Fitting a nanobody to the strands of a bacterial protein

An exposed set of strands offers a binder an awkward chemical problem: charged, polar and greasy side chains lie close together, so a group that suits one may crowd or repel its neighbor. The target here is a protein from Alphaproteobacteria annotated as 2,4-dihydroxyhept-2-ene-1,7-dioic acid aldolase, possibly just one domain of it. Every structure and outcome below is computed, and none rests on a binding measurement.

Target sequence: MSQTTAIVATKNASRYLQQLCKHFAHKVEVEFTRAEGTVTLPFGTCRLSADPEHLSMSGASEADNLPRLERFLENHLARFAFRENPTIEWQRSI

Starting nanobody: QVQLQESGGGLVQPGGSLRLSCSASGSALYIALMGWYRQALGKQRELVANIFAGGLAFYIDSVKGRFTISRDNAKNMVYLQMNSLKPEDTAVYFCNAVALPRPRSSRLSHYWGQGTQVTVSS

Co-folded model of the target and the binder:
Amino acid sequence: MSQTTAIVATKNASRYLQQLCKHFAHKVEVEFTRAEGTVTLPFGTCRLSADPEHLSMSGASEADNLPRLERFLENHLARFAFRENPTIEWQRSI
Amino acid sequence: QVQLQESGGGLVQPGGSLRLSCSASGSALYIALMGWYRQALGKQRELVANIFAGGLAFYIDSVKGRFTISRDNAKNMVYLQMNSLKPEDTAVYFCNAVALPRPRSSRLSHYWGQGTQVTVSS
Repeated sequence: MSQTTAIVATKNASRYLQQLCKHFAHKVEVEFTRAEGTVTLPFGTCRLSADPEHLSMSGASEADNLPRLERFLENHLARFAFRENPTIEWQRSI
Repeated sequence: QVQLQESGGGLVQPGGSLRLSCSASGSALYIALMGWYRQALGKQRELVANIFAGGLAFYIDSVKGRFTISRDNAKNMVYLQMNSLKPEDTAVYFCNAVALPRPRSSRLSHYWGQGTQVTVSS
């Protein structure tokens, strides 16, 4: 089990988290609040945490699937954050 | 820079309990994620559990219901309560932190402790 993490500096973290989680709630297992979200995919688990200044994102999976989790989060965040257009830098712990 | 120091490892019988502690010292703008990895002899290091600053935790399936991760943001501490220990939990346990080390940086950094041995043996 491997992990990747990114942080996006934004004042809209809770809004992006909720938009992403709501979009997938009908397709996959999702649990979320204004501040926390878990999206369970067949190839791994995505977690999001929001505070007033940061959106933190993490993916956990087998190492070969980490790029899929990264692309999943990037593509969907880009849809909701198109005005900000944040740069996302992933860091893998292993 | 962040330095991590683990404690609480030891020898315990199957079914026993241990509590691991990890302190973070030094300076960081924001420690987003703290957690525990383990490495058994002859195996690769694997994630065990981690926890966001807000309290959202993740556990691998093999430890769910037995291990509990918690975090004290004011003290920069993370804890792993390990109950119902099994011989397969025997490993070196490493504390990990993922942090923004300075203002205006978007680049995360990974920090690792030296590890603490947990041995579960009859």

Numbering runs sequentially along each chain and follows no antibody scheme. Each step changes the incumbent, the best nanobody so far, and is compared with it.

The first step is L56E in CDR2, the second binding loop, where leucine rests against the target's Glu36 and Arg47. The change is predicted to weaken binding severely. No reliable pose emerges, so there are no contacts to interpret, though a longer side chain may fit poorly beside this charged pair.

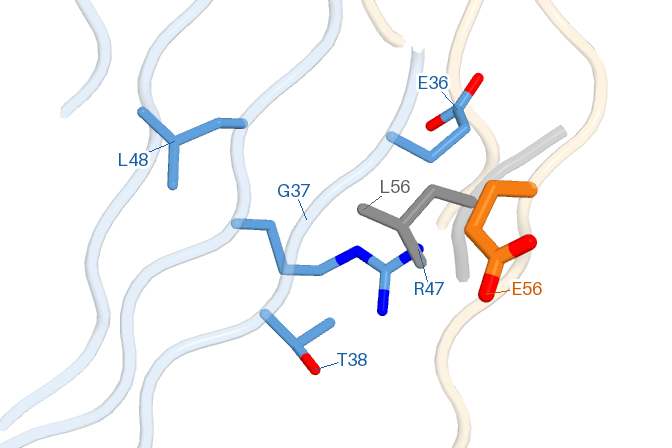
L56E near target Glu36 and Arg47, with the old side chain gray, the new one orange and the target blue. The close-ups each come from a single predicted structure, whose polar contacts are dashed; some don't hold up in repeat predictions, and the text doesn't count them.

L56I replaces the same leucine with its isomer. This variant underperforms in silico. Isoleucine still touches target Glu36 and Arg47 and is similarly greasy, so the likely cost is shape: it branches one carbon closer to the backbone.

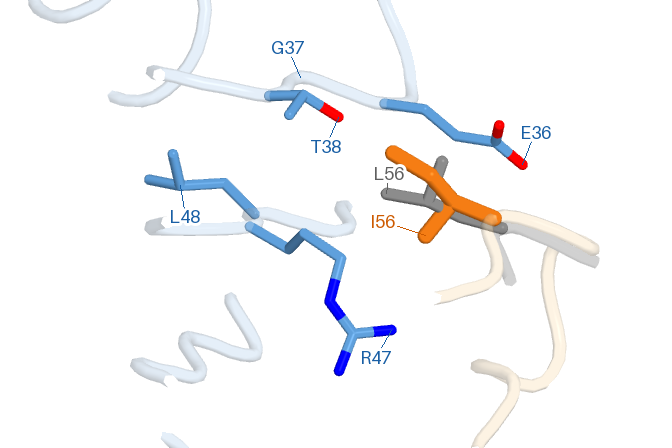
L56I with target Glu36, Gly37 and Arg47.

F52L removes a CDR2 ring that lies across target Arg47, Ser49, Ser56 and Ser58. The result is inferior by the score. Leucine reaches only Arg47 and Ser49, the binder's Tyr30 switches its hydrogen bond from target Asp51 to Ser56, and its Leu47 leaves target Met1. A broad, flat side chain seems to cover these small serines better.

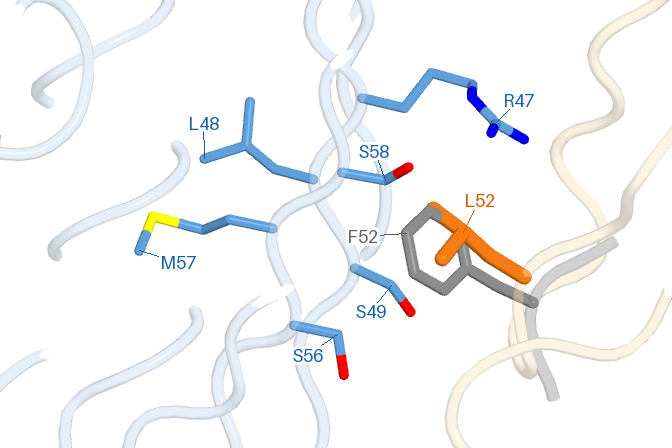
F52L with target Arg47, Ser49, Ser56 and Ser58.

R104G and S106N come together in CDR3, where Arg104 has no lasting target contact and Ser106 only grazes target Glu89. The pair is predicted to boost binding and becomes the incumbent. Gly104 also lacks steady contacts, Asn106 brushes target Ile7 and Glu89, and the binder's Ala32 loses Ile7. These contacts do not explain the gain, and neither change can be credited alone.

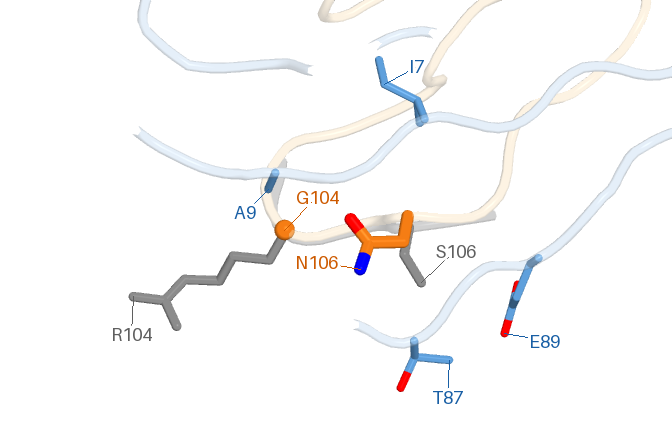
S106N and R104G with target Ile7, Ala9, Thr87 and Glu89.

Next come L33E and N106M. In CDR1, Leu33 only skims target Gln3, Thr5, Arg47 and Ser58, much as Asn106 skims Ile7 and Glu89. Predicted binding is essentially unchanged, and the incumbent stays. Yet Glu33 hydrogen-bonds to Gln3, Thr5 and Ser58 and forms a salt bridge with Arg47, while Met106 meets target Ala9. The new bonds may only repay the cost of stripping water from a charge, or the two changes may offset each other.

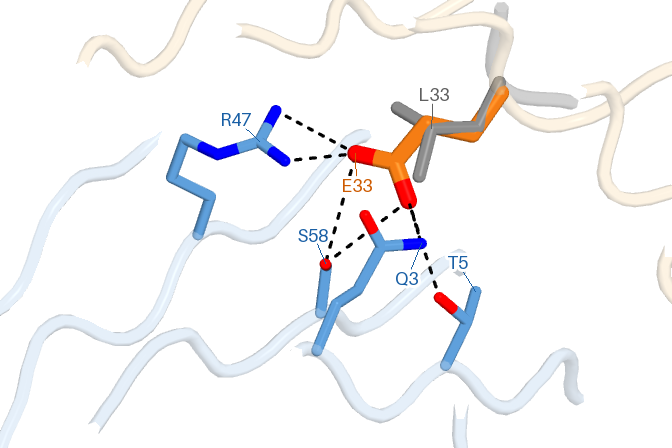
L33E with target Gln3, Thr5, Arg47 and Ser58.

H110K alters a CDR3 histidine lying along target Gln91, Arg92 and Ser93. It is predicted to diminish binding. Lysine keeps Gln91 and hydrogen-bonds to the Arg92 backbone but gives up Ser93, and the binder's Leu47 loses its backbone bond to target Met1. A flexible positive charge may suit this stretch poorly.

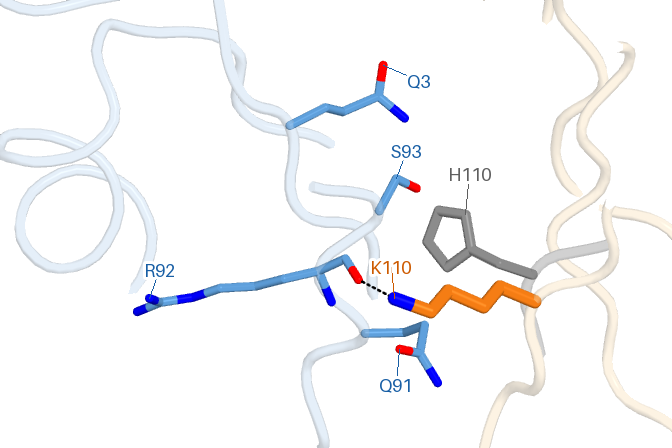
H110K with target Gln91, Arg92 and Ser93.

G55Y puts a ring on a CDR2 glycine that hardly touches target Glu36. The variant is inferior by the score. Tyrosine makes no more contact than glycine, and the neighboring Leu56 loses a backbone hydrogen bond to Glu36, suggesting that bulk disturbs the loop.

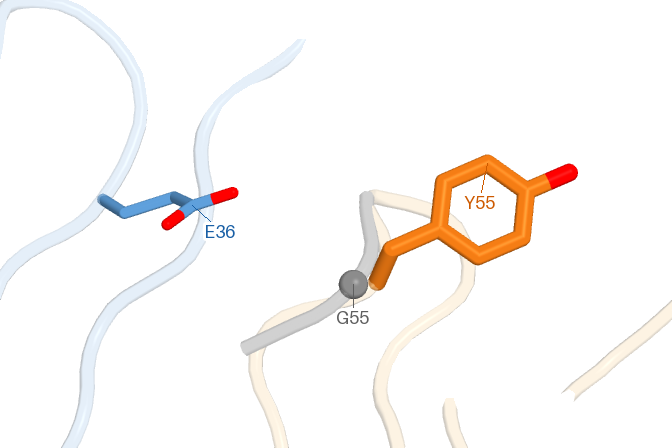
G55Y with target Glu36.

L56T and R107S are tried together. Leu56 lies against target Glu36 and Arg47, with a backbone bond to the former, and Arg107 forms a salt bridge with target Glu89. The pair underperforms badly in silico. Thr56 adds hydrogen bonds but stops packing against Arg47, and Ser107 holds Glu89 with only a hydrogen bond. Either change could be responsible, although threonine shares isoleucine's early branch.

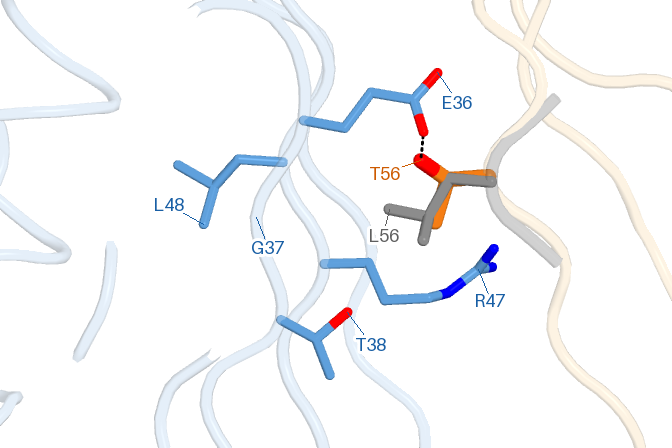
L56T with target Glu36, Gly37 and Arg47.

H110Q returns to the histidine on target Gln91, Arg92 and Ser93. This change is predicted to strengthen binding and is carried forward. Glutamine rests on Gln91 and Ser93 and hydrogen-bonds to both Ser93 and the Arg92 backbone. Lysine also made that backbone bond, so the advantage plausibly comes from a neutral amide that engages Ser93 too.

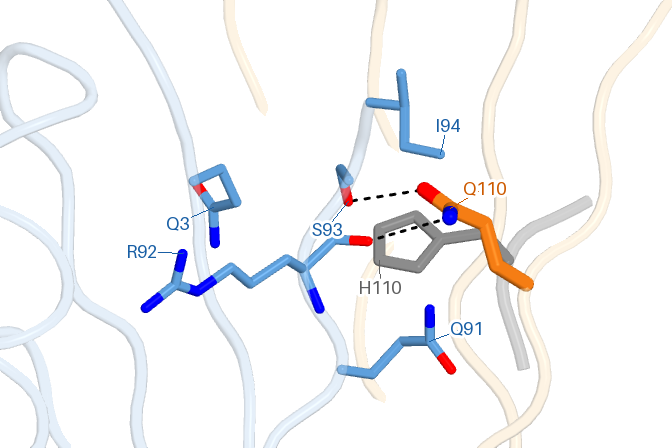
H110Q with target Gln91, Arg92 and Ser93.

L100V shortens a CDR3 leucine that now only brushes target Ile7. The variant underperforms in silico, even though valine sits more firmly against Ile7. The contacts do not account for this; branching next to the backbone may suit the loop poorly.

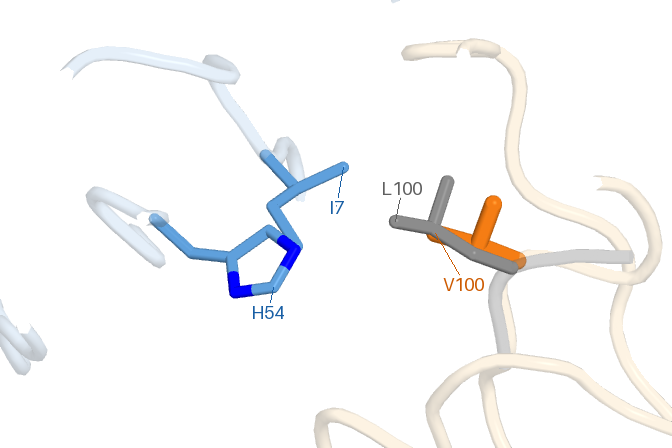
L100V with target Ile7 and His54.

L108P replaces a CDR3 leucine that covers target Thr5, Ala6, Ile7 and Gln91. The variant is superior by the score and takes over as incumbent. Proline lets go of Thr5, keeps the other three and adds a backbone hydrogen bond to Gln91. Elsewhere, the binder's Ala32 regains Ile7 as Tyr30 leaves it, and Leu100 settles on target His54. Proline restricts the backbone and may hold the loop in a shape that fits.

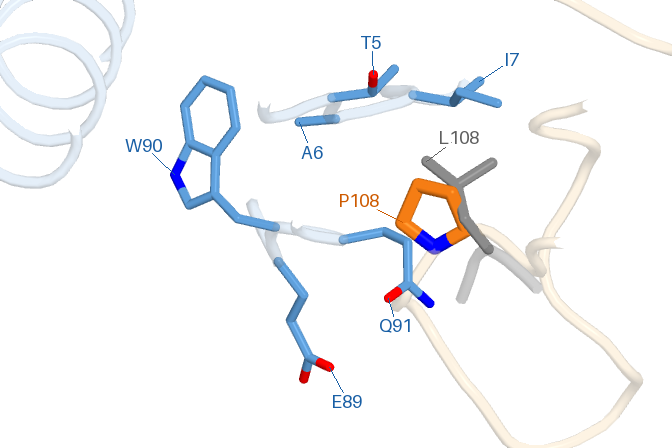
L108P with target Thr5, Ala6, Ile7 and Gln91.

L56D acts on a leucine that now both packs against and makes backbone bonds to target Glu36 and Arg47. The variant performs about equally in silico and is not kept. Aspartate preserves the backbone bonds and forms a salt bridge with Arg47, but sits near the like charge of Glu36, so attraction and repulsion may cancel. It also branches where leucine does, which may explain why it is tolerated when glutamate, on the starting design, was not.

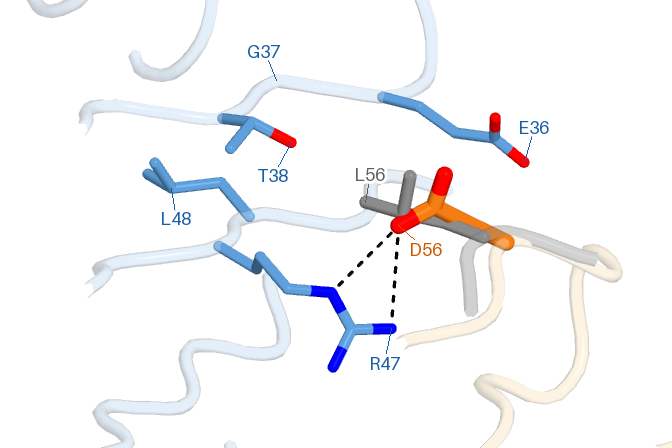
L56D with target Glu36, Gly37 and Arg47.

R107K swaps one positive residue for another. At this point Arg107 hydrogen-bonds to the backbone of target Trp90 and leans on Gln91. Predicted binding holds level, and arginine stays. Lysine lies along target Glu89, Trp90 and Gln91 with a backbone bond to Glu89, apparently an even trade.

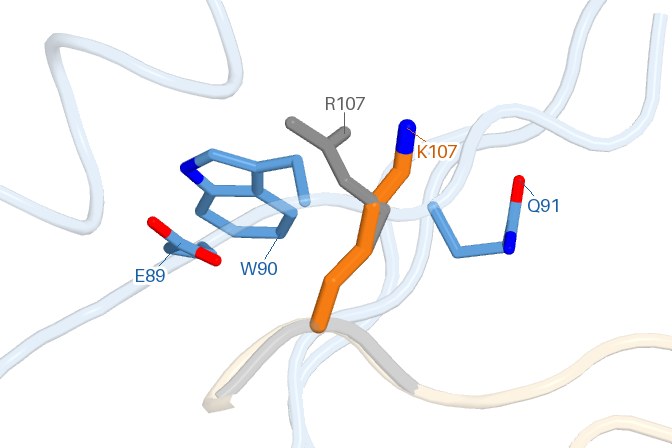
R107K with target Glu89, Trp90 and Gln91.

L56K and V98Q replace the leucine on target Glu36 and Arg47 and a CDR3 valine on target Thr5. Together they are predicted to diminish binding sharply. No dependable pose results. Lysine may be too long or be repelled by Arg47, and glutamine may spoil a small nonpolar contact, but their effects cannot be separated.

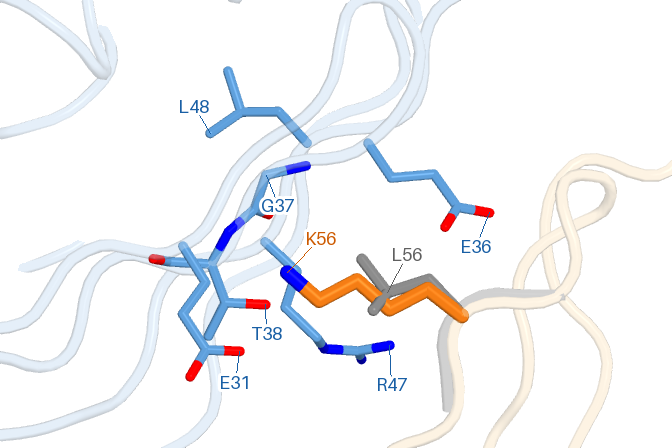
L56K near target Glu36 and Arg47, with the variant laid onto the earlier design's pose.

G55S revisits the glycine at the edge of target Glu36. The score shows no real difference, so glycine remains. Serine makes a backbone hydrogen bond to Glu36, and the loop seems to accept a small side chain more readily than tyrosine.

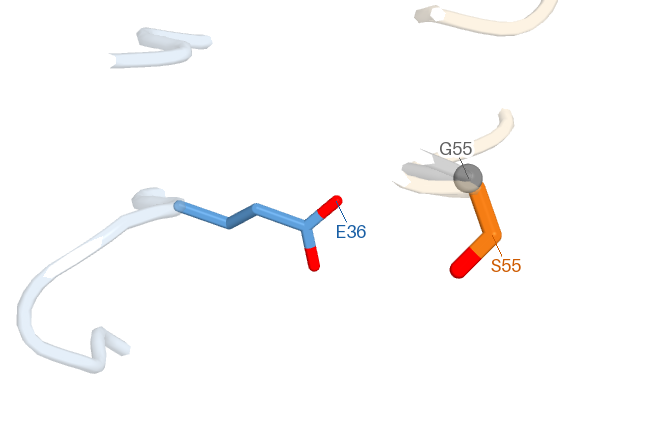
G55S with target Glu36.

F52N exchanges the ring over target Arg47, Ser49, Ser56 and Ser58 for a small amide. It is predicted to weaken binding greatly. Asparagine only grazes target Arg47, Leu48 and Ser49, and the binder's Tyr30, Tyr37 and Leu47 lose contacts with target Asp51, Ser93 and Met1, respectively. As with leucine, losing the ring appears to unsettle distant parts of the interface.

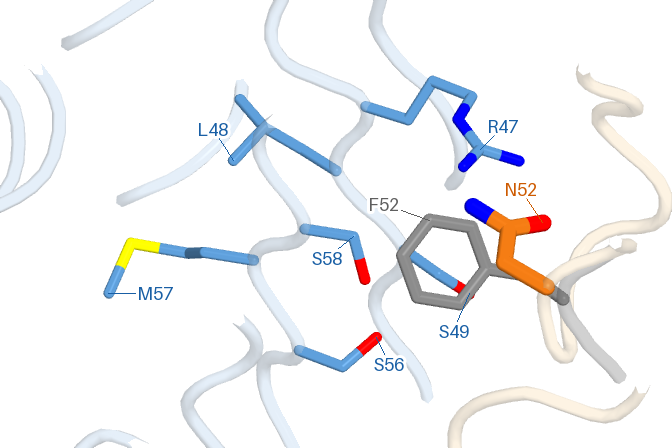
F52N with target Arg47, Ser49, Ser56 and Ser58.

P108R replaces the proline nestled against target Ala6, Ile7 and Gln91. The variant is far inferior by the score. Arginine hydrogen-bonds to target Thr5 and Gln91, but the whole pose shifts, and the binder's Asn50 and Phe52 both lose target Arg47. A long, charged side chain probably cannot fit here without displacing the nanobody.

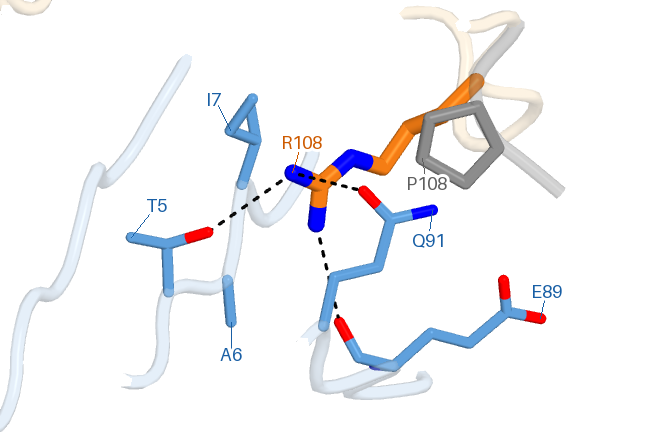
P108R with target Thr5, Ala6, Ile7 and Gln91, the old binder laid onto the new pose.

L100F enlarges the leucine now resting on target His54. It is predicted to leave binding much as it was, and is not adopted. Phenylalanine reaches both His54 and target Ile7, but the binder's Ala32 loses Ile7 and Tyr30 loses its bond to target Asp51, so the gains may simply replace other contacts.

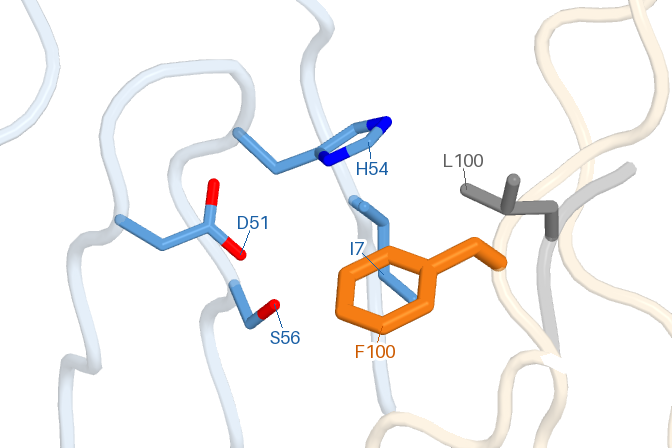
L100F with target Ile7, Asp51 and His54.

L100K and S109N change that same leucine on target His54 and a serine that scarcely meets target Gln91. The pair roughly ties with the incumbent in silico and is set aside. Lys100 only brushes target Ile7 and His54, and Asn109 has no steady contact. Close packing at position 100 therefore seems dispensable, at least in this combination.

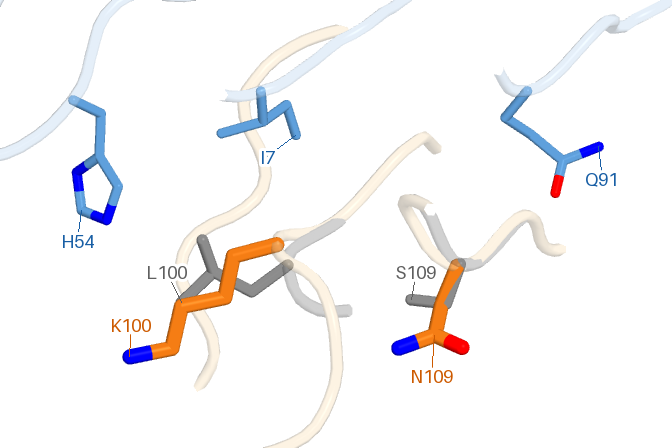
L100K and S109N with target Ile7, His54 and Gln91.

The best design overall carries R104G, S106N, L108P and H110Q, all in CDR3. It is far superior to the start by the score, and its interface is predicted with confidence.

Final nanobody: QVQLQESGGGLVQPGGSLRLSCSASGSALYIALMGWYRQALGKQRELVANIFAGGLAFYIDSVKGRFTISRDNAKNMVYLQMNSLKPEDTAVYFCNAVALPRPGSNRPSQYWGQGTQVTVSS

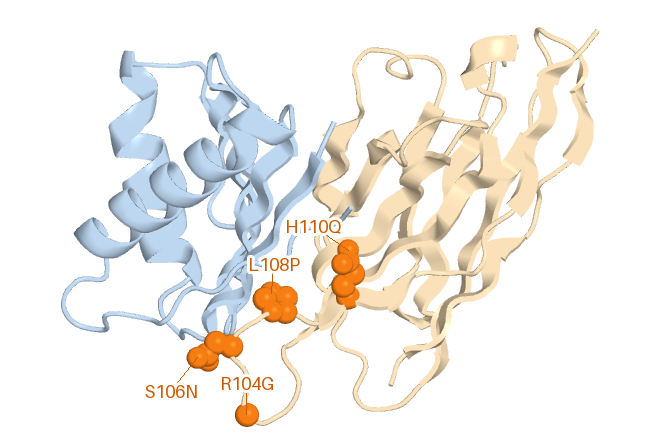
The final complex, with the target pale blue, the binder pale orange and the side chains that differ from the start as orange spheres.

The predictions favor a binder that holds two regions of this target. Around target Arg47 and the nearby serines, they favor an aromatic ring at binder position 52, flanked by Asn50 and Phe58, which went untested. Position 56 does best with leucine or aspartate, both branched at the second side-chain carbon, and position 55 with something small. Along target Ala6, Ile7 and Gln91 to Ser93, they favor compact proline at 108 and neutral, hydrogen-bonding glutamine at 110. Gly104 and Asn106 are supported only as a pair, while position 107 accepts arginine or lysine and position 100 accepts leucine or phenylalanine.

The predictions disfavor smaller, nonaromatic residues at 52, a bulky ring at 55, long or early-branching side chains at 56, valine at 100, arginine at 108 and lysine at 110. Extra hydrogen bonds and salt bridges do not reliably help in these models, so the side chain to prefer is one that fits while leaving the surrounding interface in place.